Scientist: The target is a family I36 peptidase inhibitor from Streptomyces sp. CB02923: MGAGPALAAPGAYVTVGYGINACESGKLCLYKDVNHNSRATHAVMLTNRNVNSLSNYEFDNKASSYVNRSGRVVTLYKGQLHKGAEMTLDPGNRARVFPTGWDDTITSIKFH

The starting binder is an antibody Fv, numbered sequentially along each chain: VH: EVQLVESGGGLVQPGGSLRLSCAASGFNIRYYRIHWVRQAPGKGLEWVASIRRSDSDTYYADSVKGRFTISADTSKNTAYLQMNSLRAEDTAVYYCARGSIMISYDGSTSKGYWGQGTLVTVSS VL: DIQMTQSPSSLSASVGDRVTITCRASQSIDYDLAWYQQKPGKAPKLLIYSASRLQSGVPSRFSGSRSGTDFTLTISSLQPEDFATYYCQQDDDQPLTFGQGTKVEIK

A model of the two together, with the target as the first chain:
């Protein structure tokens, strides 16, 4: 008996993991550490839906790398409620580090 | 290949109207922010307006609020700048640009994408 | 609105010179600052984004830095193709705003 999903996984949640494979298909994933947590298992925020404030997941201002497996264009914001400086990610886009000033600043997410 | 091509510039009298077009190819303008930026002869760059069509998020410079309207037609992959009540100080080359604060995966970065510009002259 | 004050408005320099251009923001913009190069009759070309990150294809003689609300573009050894006008632009919040520009001329 394999572990079936405990009912559908939440559209947005935090887990621990490392590497690209910690990001399930259909999700945007933000990793606490650079290089997708490759040096040690740490927090990963996964979402397939808008997030008004990452503080609701205790993940605001924590992201250092990302993988966009959502299939959608995604905007990351430094402010809550999709405000402030914004950065747009193509589908399939990923980065081992954020550009200067973007690591540990992301607070909200919008899908397009 | 991402391209932006402006058109619709020309000579117009003060108080007149023009509509500029920014035809996009190589991407779907519905999901990316498009800007209009202008440059008066011999002067610097001035940001004018922006739109992201997917959520109708629009912004205008104070100098054009109430007179200019930015819009986009996804079926034509084209953004527009409707300019009304034109004044001599609106004389400029108008560029459209894709805002690209893109973080690409390792070894790839987004480029700043700008059109070639279209000249608007407001003169009697 | 965020005002960008750029200086100098122009400078003269020789090939090989180190050139420094500064921009000051009227409020904190974090690292949300871009530098553009523009040659006569051409659209602006992005050189640097996020204050210090070099755009793909831009020579390494260009660099950017931040100290608080002061931002600097440096060209370590000026080349003939670098004679142009340079603009900073904040992209922290809309309305977006440009500095007034710096014309770099041949001495």
């Amino acid at each position: 008996m394999g572990a079936g999903p405990a009912l559908a996984a939440p559209g947005a949640y935090v887990t621990v993991g490392y590497g690209i494979n910690a990001c399930e298909s259909g999700k945007l994933c933000l990793y606490k550490d650079v290089n997708h947590n490759s040096r040690a298992t740490h927090a990963v925020m996964l979402t397939n839906r808008n997030v008004n404030s990452l503080s609701n997941y205790e993940f605001d201002n924590k992201a250092s790398s990302y993988v966009n497996r959502s299939g959608r264009v995604v905007t990351l914001y430094k402010g809550q409620l999709h405000k402030g400086a914004e950065m747009t990610l193509d589908p399939g886009n990923r980065a081992r580090v954020f550009p200067t000033g973007w690591d540990d600043t992301i607070t909200s997410i919008k899908f397009h | 290949e991402v391209q932006l091509v402006e058109s619709g510039g020309g000579l117009v009298q003060p108080g007149g109207s023009l509509r500029l077009s920014c035809a996009a190819s190589g991407f779907n303008i519905r999901y990316y922010r498009i800007h209009w930026v202008r440059q008066a002869p011999g002067k610097g760059l001035e940001w004018v307006a922006s739109i992201r069509r997917s959520d109708s998020d629009t912004y205008y410079a104070d100098s054009v609020k109430g007179r200019f309207t930015i819009s986009a037609d996804t079926s034509k992959n084209t953004a527009y700048l409707q300019m009304n009540s034109l004044r001599a100080e609106d004389t400029a080359v108008y560029y459209c640009a894709r805002g690209s604060i893109m973080i690409s995966y390792d070894g790839s970065t987004s480029k700043g994408y700008w059109g070639q510009g279209t000249l608007v002259t407001v003169s009697s | 609105d965020i005002q960008m004050t750029q200086s100098p408005s122009s400078l003269s320099a020789s090939v090989g010179d180190r050139v420094t251009i500064t921009c000051r923001a009227s409020q904190s913009i974090d690292y949300d600052l871009a530098w553009y190069q523009q040659k006569p009759g051409k659209a602006p070309k992005l050189l640097i984004y996020s204050a210090s990150r070099l755009q793909s294809g831009v020579p390494s003689r260009f660099s950017g830095s931040r100290s608080g609300t002061d931002f600097t573009l440096t060209i370590s050894s000026l080349q003939p193709e670098d004679f142009a006008t340079y603009y900073c632009q904040q992209d922290d919040d809309q309305p977006l705003t440009f500095g007034q520009g710096t014309k770099v001329e041949i001495k």

How does it sit?

Colleague: Every structure and change in binding here is computed, with none measured. Heavy Y31 and Y32 rest against the target's V73, heavy R33 and R52 pair with its E86, and heavy D55 with its K110. CDR-H3 lies along the target's M87 to L89 strand. Light D30 and D32 pair with the target's K78, while light Y49 and R53 touch its P99.

Scientist: What is your verdict on light R53N?

Colleague: Favourable; predicted binding goes up, and it becomes the best design so far. In CDR-L2, asparagine keeps arginine's contact with the target's P99 and adds a hydrogen bond to the T100 backbone, so a short polar side chain seems to suit this loop. Elsewhere, light S50 gains a hydrogen bond to target W102, while heavy D106 loses its salt bridge to target R96.

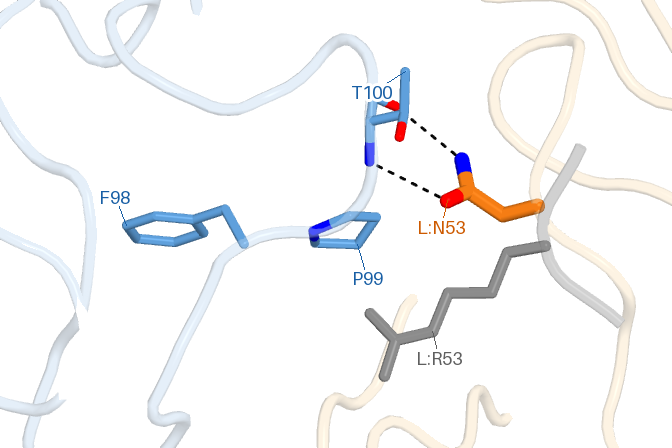
Light R53N beside target F98, P99 and T100, with the old side chain gray, the new one orange and the target blue. Throughout, dashed lines are the polar contacts of just the one model drawn; the description keeps to bonds found in a majority of the models.

Scientist: Explain what heavy I101T + light D30E does to binding.

Colleague: It severely impairs predicted binding. Heavy I101 lay against the target's M87 and bonded backbone to backbone with T88, while light D30 paired with target K78. The mutant has no reliable placement, so either the reduced hydrophobic surface or the longer acid could be responsible.

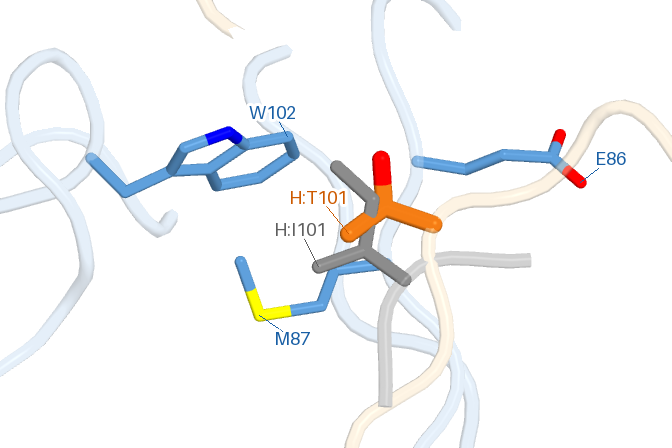
Heavy I101T near target E86, M87 and W102.

Scientist: Is heavy I103L + light D30N tighter or looser than the best design so far?

Colleague: Neither; predicted affinity is about the same, and neither mutation is kept. Leucine stays among the target's Y66, M87, A95 and P99 and adds F98, but loses isoleucine's backbone hydrogen bonds to Y66 and N93. Neutral light N30 gives up the salt bridge to target K78. That bridge may be dispensable, or the changes may offset each other.

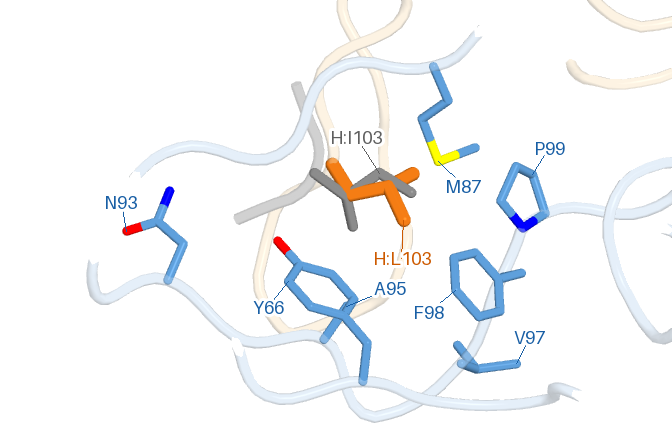
Heavy I103L among target Y66, M87, N93, A95, F98 and P99.

Scientist: Does heavy Y31D retain less affinity?

Colleague: Yes, far less is predicted, and the pose becomes uncertain. This CDR-H1 tyrosine covered the target's V73 and H112. A short, charged aspartate is probably a poor partner for valine's nonpolar surface.

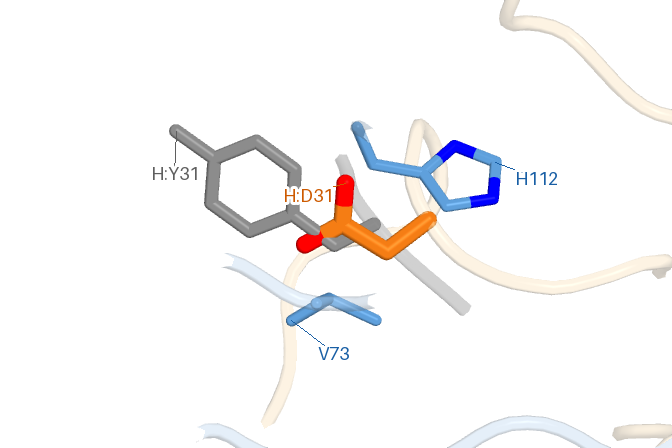
Heavy Y31D beside target V73 and H112.

Scientist: How would you judge heavy M102K + light D92Y?

Colleague: Unfavourable; predicted binding goes down. Lysine keeps methionine's contact with the target's D90 and adds a salt bridge there. Light Y92 loses aspartate's backbone hydrogen bond with target A85 and only grazes G84 and A85. Either mutation could carry the cost, but a new salt bridge clearly does not guarantee a gain.

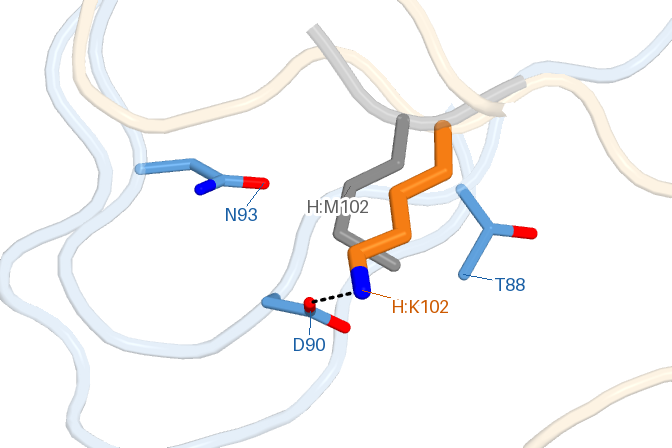
Heavy M102K near target T88, D90 and N93.

Scientist: What does heavy Y32F do?

Colleague: It sharply weakens modelled binding, leaving no dependable pose. Tyrosine touched the target's V73, T88 and D90 and hydrogen-bonded to D90. Phenylalanine lacks only the hydroxyl, which suggests that this bond anchors CDR-H1.

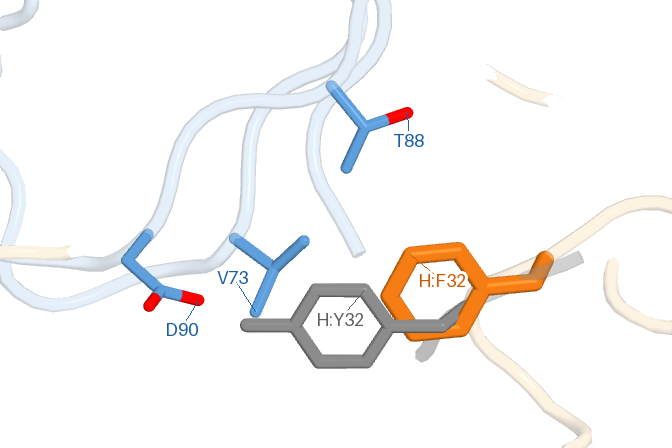
Heavy Y32F beside target V73, T88 and D90.

Scientist: Is heavy R52H a tighter or a looser binder?

Colleague: Much looser, by prediction, with no settled placement. This CDR-H2 arginine forms a salt bridge with the target's E86, hydrogen-bonds to Y77 and leans against H112, despite the positive K110 nearby. Histidine is shorter and mostly neutral, so it probably cannot do the same work.

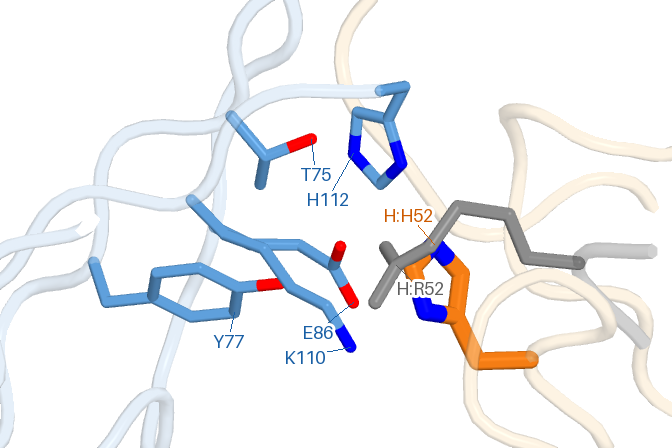
Heavy R52H facing target Y77, E86, K110 and H112.

Scientist: Does heavy Y31L + heavy I103T retain less affinity?

Colleague: No, it is predicted to hold more and becomes the best design so far. Leucine covers the target's V73 and H112 as tyrosine did. Given the aspartate result, that spot seems to need nonpolar bulk, though not a ring. Threonine gives up isoleucine's contacts with target M87, N93 and A95, but keeps P99 and the backbone bond to Y66, and adds a side-chain hydrogen bond to Y66. Neither mutation can be credited alone.

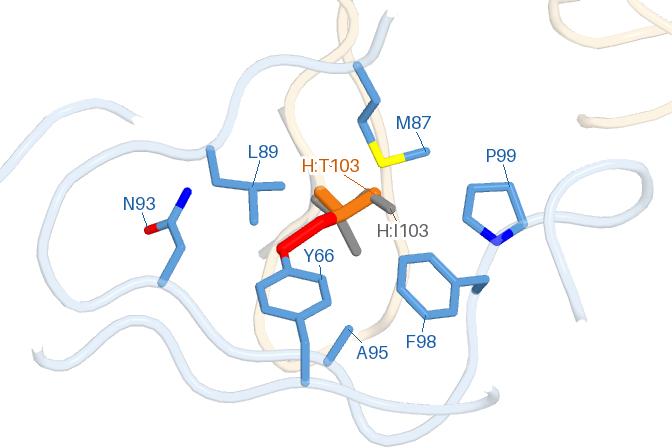
Heavy I103T near target Y66, M87, N93, A95 and P99.

Scientist: And your verdict on heavy R52S + heavy I101Y?

Colleague: Strongly unfavourable; predicted binding drops and the pose is unresolved. Serine lacks the reach and charge that arginine brought to the target's Y77 and E86. That fits the histidine result, although a bulky tyrosine might also disturb the backbone bond between heavy 101 and target T88.

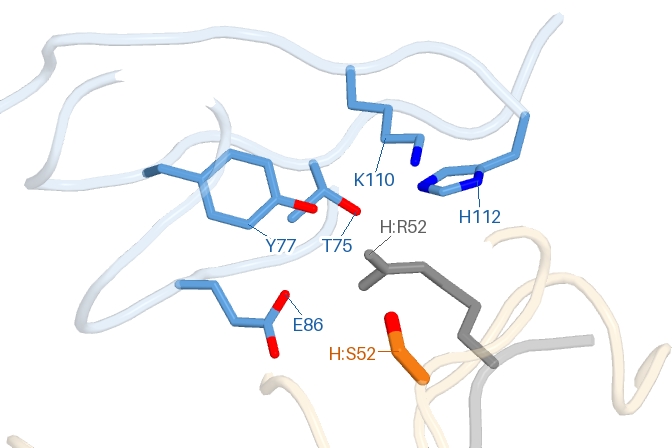
Heavy R52S facing target Y77, E86, K110 and H112.

Scientist: Explain the effect of light D92R + light Q94Y.

Colleague: It enhances predicted binding, giving a new best design so far. In CDR-L3, arginine keeps the backbone bond with the target's A85 but brings a positive charge near its K78. Tyrosine, like glutamine, only brushes target E86. These contacts do not explain the gain.

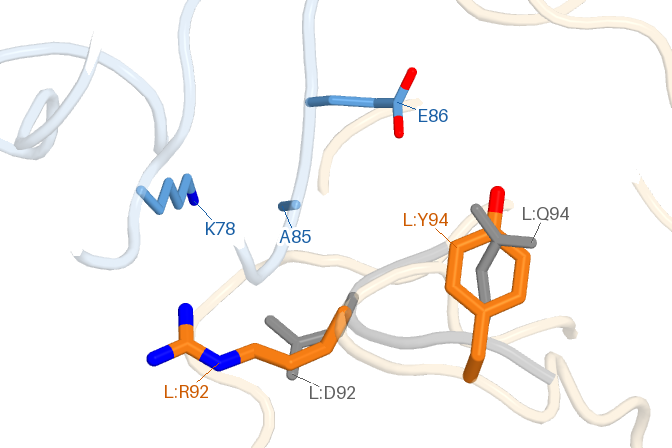
Light D92R + light Q94Y near target K78, A85 and E86.

Scientist: Does heavy S104Q + light Y31R bind more tightly or more loosely?

Colleague: More loosely, in the prediction. Serine skimmed the target's R94 and A95, whereas glutamine rests against N93 and bonds to it through the backbone. Light R31 touches target G101 just as tyrosine did. The tyrosine ring may suit that loop better, but the contacts reveal no clear cause.

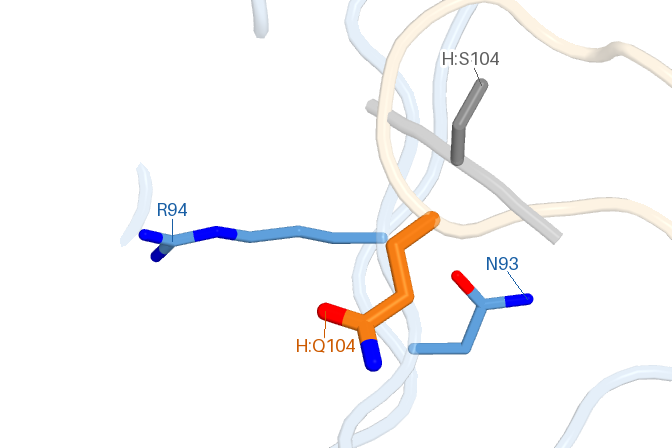
Heavy S104Q beside target N93 and R94.

Scientist: Does light R92Y retain less affinity?

Colleague: Yes, it is expected to retain less. The backbone bond with the target's A85 survives, and the like charge near K78 is gone. Arginine is thus favoured over tyrosine here, for reasons the contacts do not show.

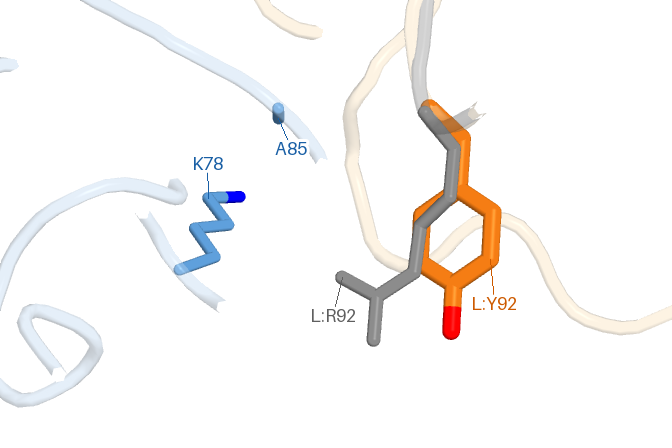
Light R92Y near target K78 and A85.

Scientist: How do you rate heavy S100F?

Colleague: Neutral; predicted binding is roughly flat, so serine stays. It touched the target's M87 and shared a backbone bond with T88, whereas phenylalanine makes no lasting contact. Heavy Y105 also loses its side-chain contacts with target R94 and R96. Why those losses cost so little is unclear.

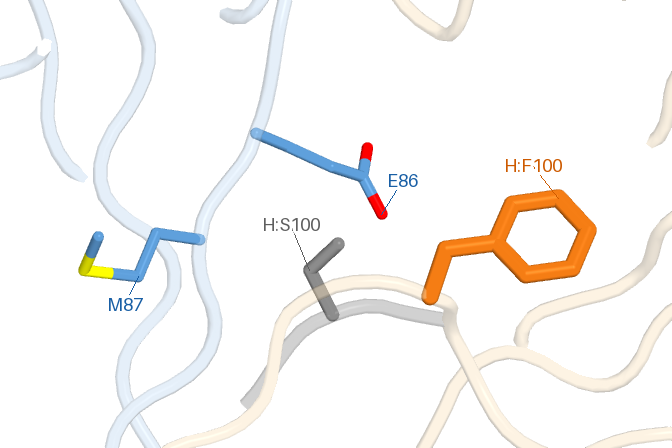
Heavy S100F near target E86 and M87.

Scientist: What does heavy Y105P + light R92Y do to binding?

Colleague: It impairs predicted binding. Heavy Y105 lay against the target's H36, R94, A95 and R96, with a backbone bond to R96. Proline, which has no backbone NH to donate, touches only N93. Light Y92 loses the bond to target A85 this time. Since light R92Y was unfavourable alone, proline's share is uncertain.

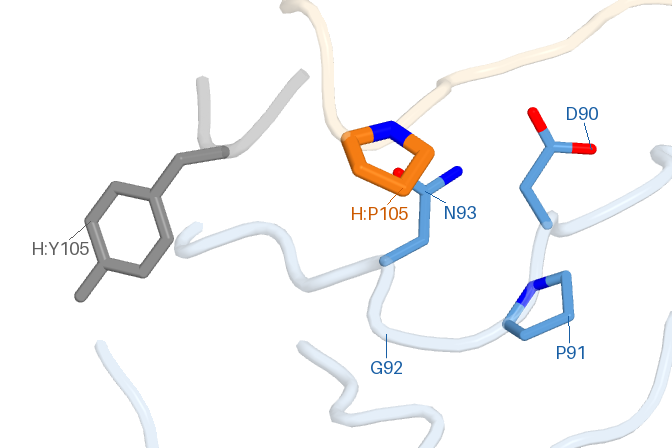
Heavy Y105P near target D90 to N93, with the old binder laid onto the new pose.

Scientist: Is heavy R52N + light D91S tighter or looser?

Colleague: Far looser in the model. Asparagine holds none of arginine's contacts, and light S91 loses aspartate's faint touch on the target's A85. The pose shifts: heavy R53 reaches target T75 and H112, while heavy S54 lets go of H112 and heavy D55 of K110. Every mutant lacking heavy R52 fares badly, which points to its loss, though only histidine isolates it.

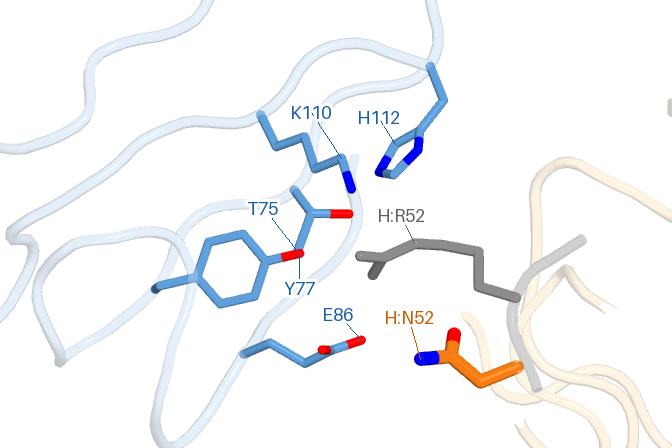
Heavy R52N facing target T75, Y77, E86, K110 and H112.

Scientist: Which design is best overall?

Colleague: The one with heavy Y31L + heavy I103T + light R53N + light D92R + light Q94Y, which has a confidently modelled interface and is predicted to bind far better than the start: VH: EVQLVESGGGLVQPGGSLRLSCAASGFNIRLYRIHWVRQAPGKGLEWVASIRRSDSDTYYADSVKGRFTISADTSKNTAYLQMNSLRAEDTAVYYCARGSIMTSYDGSTSKGYWGQGTLVTVSS VL: DIQMTQSPSSLSASVGDRVTITCRASQSIDYDLAWYQQKPGKAPKLLIYSASNLQSGVPSRFSGSRSGTDFTLTISSLQPEDFATYYCQQDRDYPLTFGQGTKVEIK

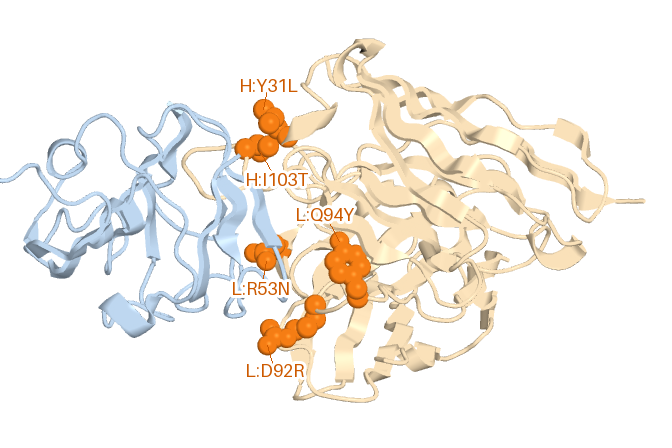
The final complex, with the target pale blue, the binder pale orange and the side chains that differ from the start as orange spheres.

Scientist: So what does this target want from a binder?

Colleague: The predictions favour a long, positive arginine at heavy 52 for the target's Y77 and E86, tyrosine with its hydroxyl at heavy 32 for D90, and nonpolar bulk at heavy 31 over V73 and H112. CDR-H3 follows the target's M87 and T88, with heavy M102 against Y66, F98 and P99, and heavy Y105 against R94 to R96. Threonine at heavy 103 is compatible with that arrangement.

On the light chain, they favour asparagine at 53 for the target's T100 backbone and arginine over tyrosine at 92, while D30 and D32 remain paired with target K78. They argue against shortening heavy R52, removing the heavy Y32 hydroxyl or placing an acid at heavy 31.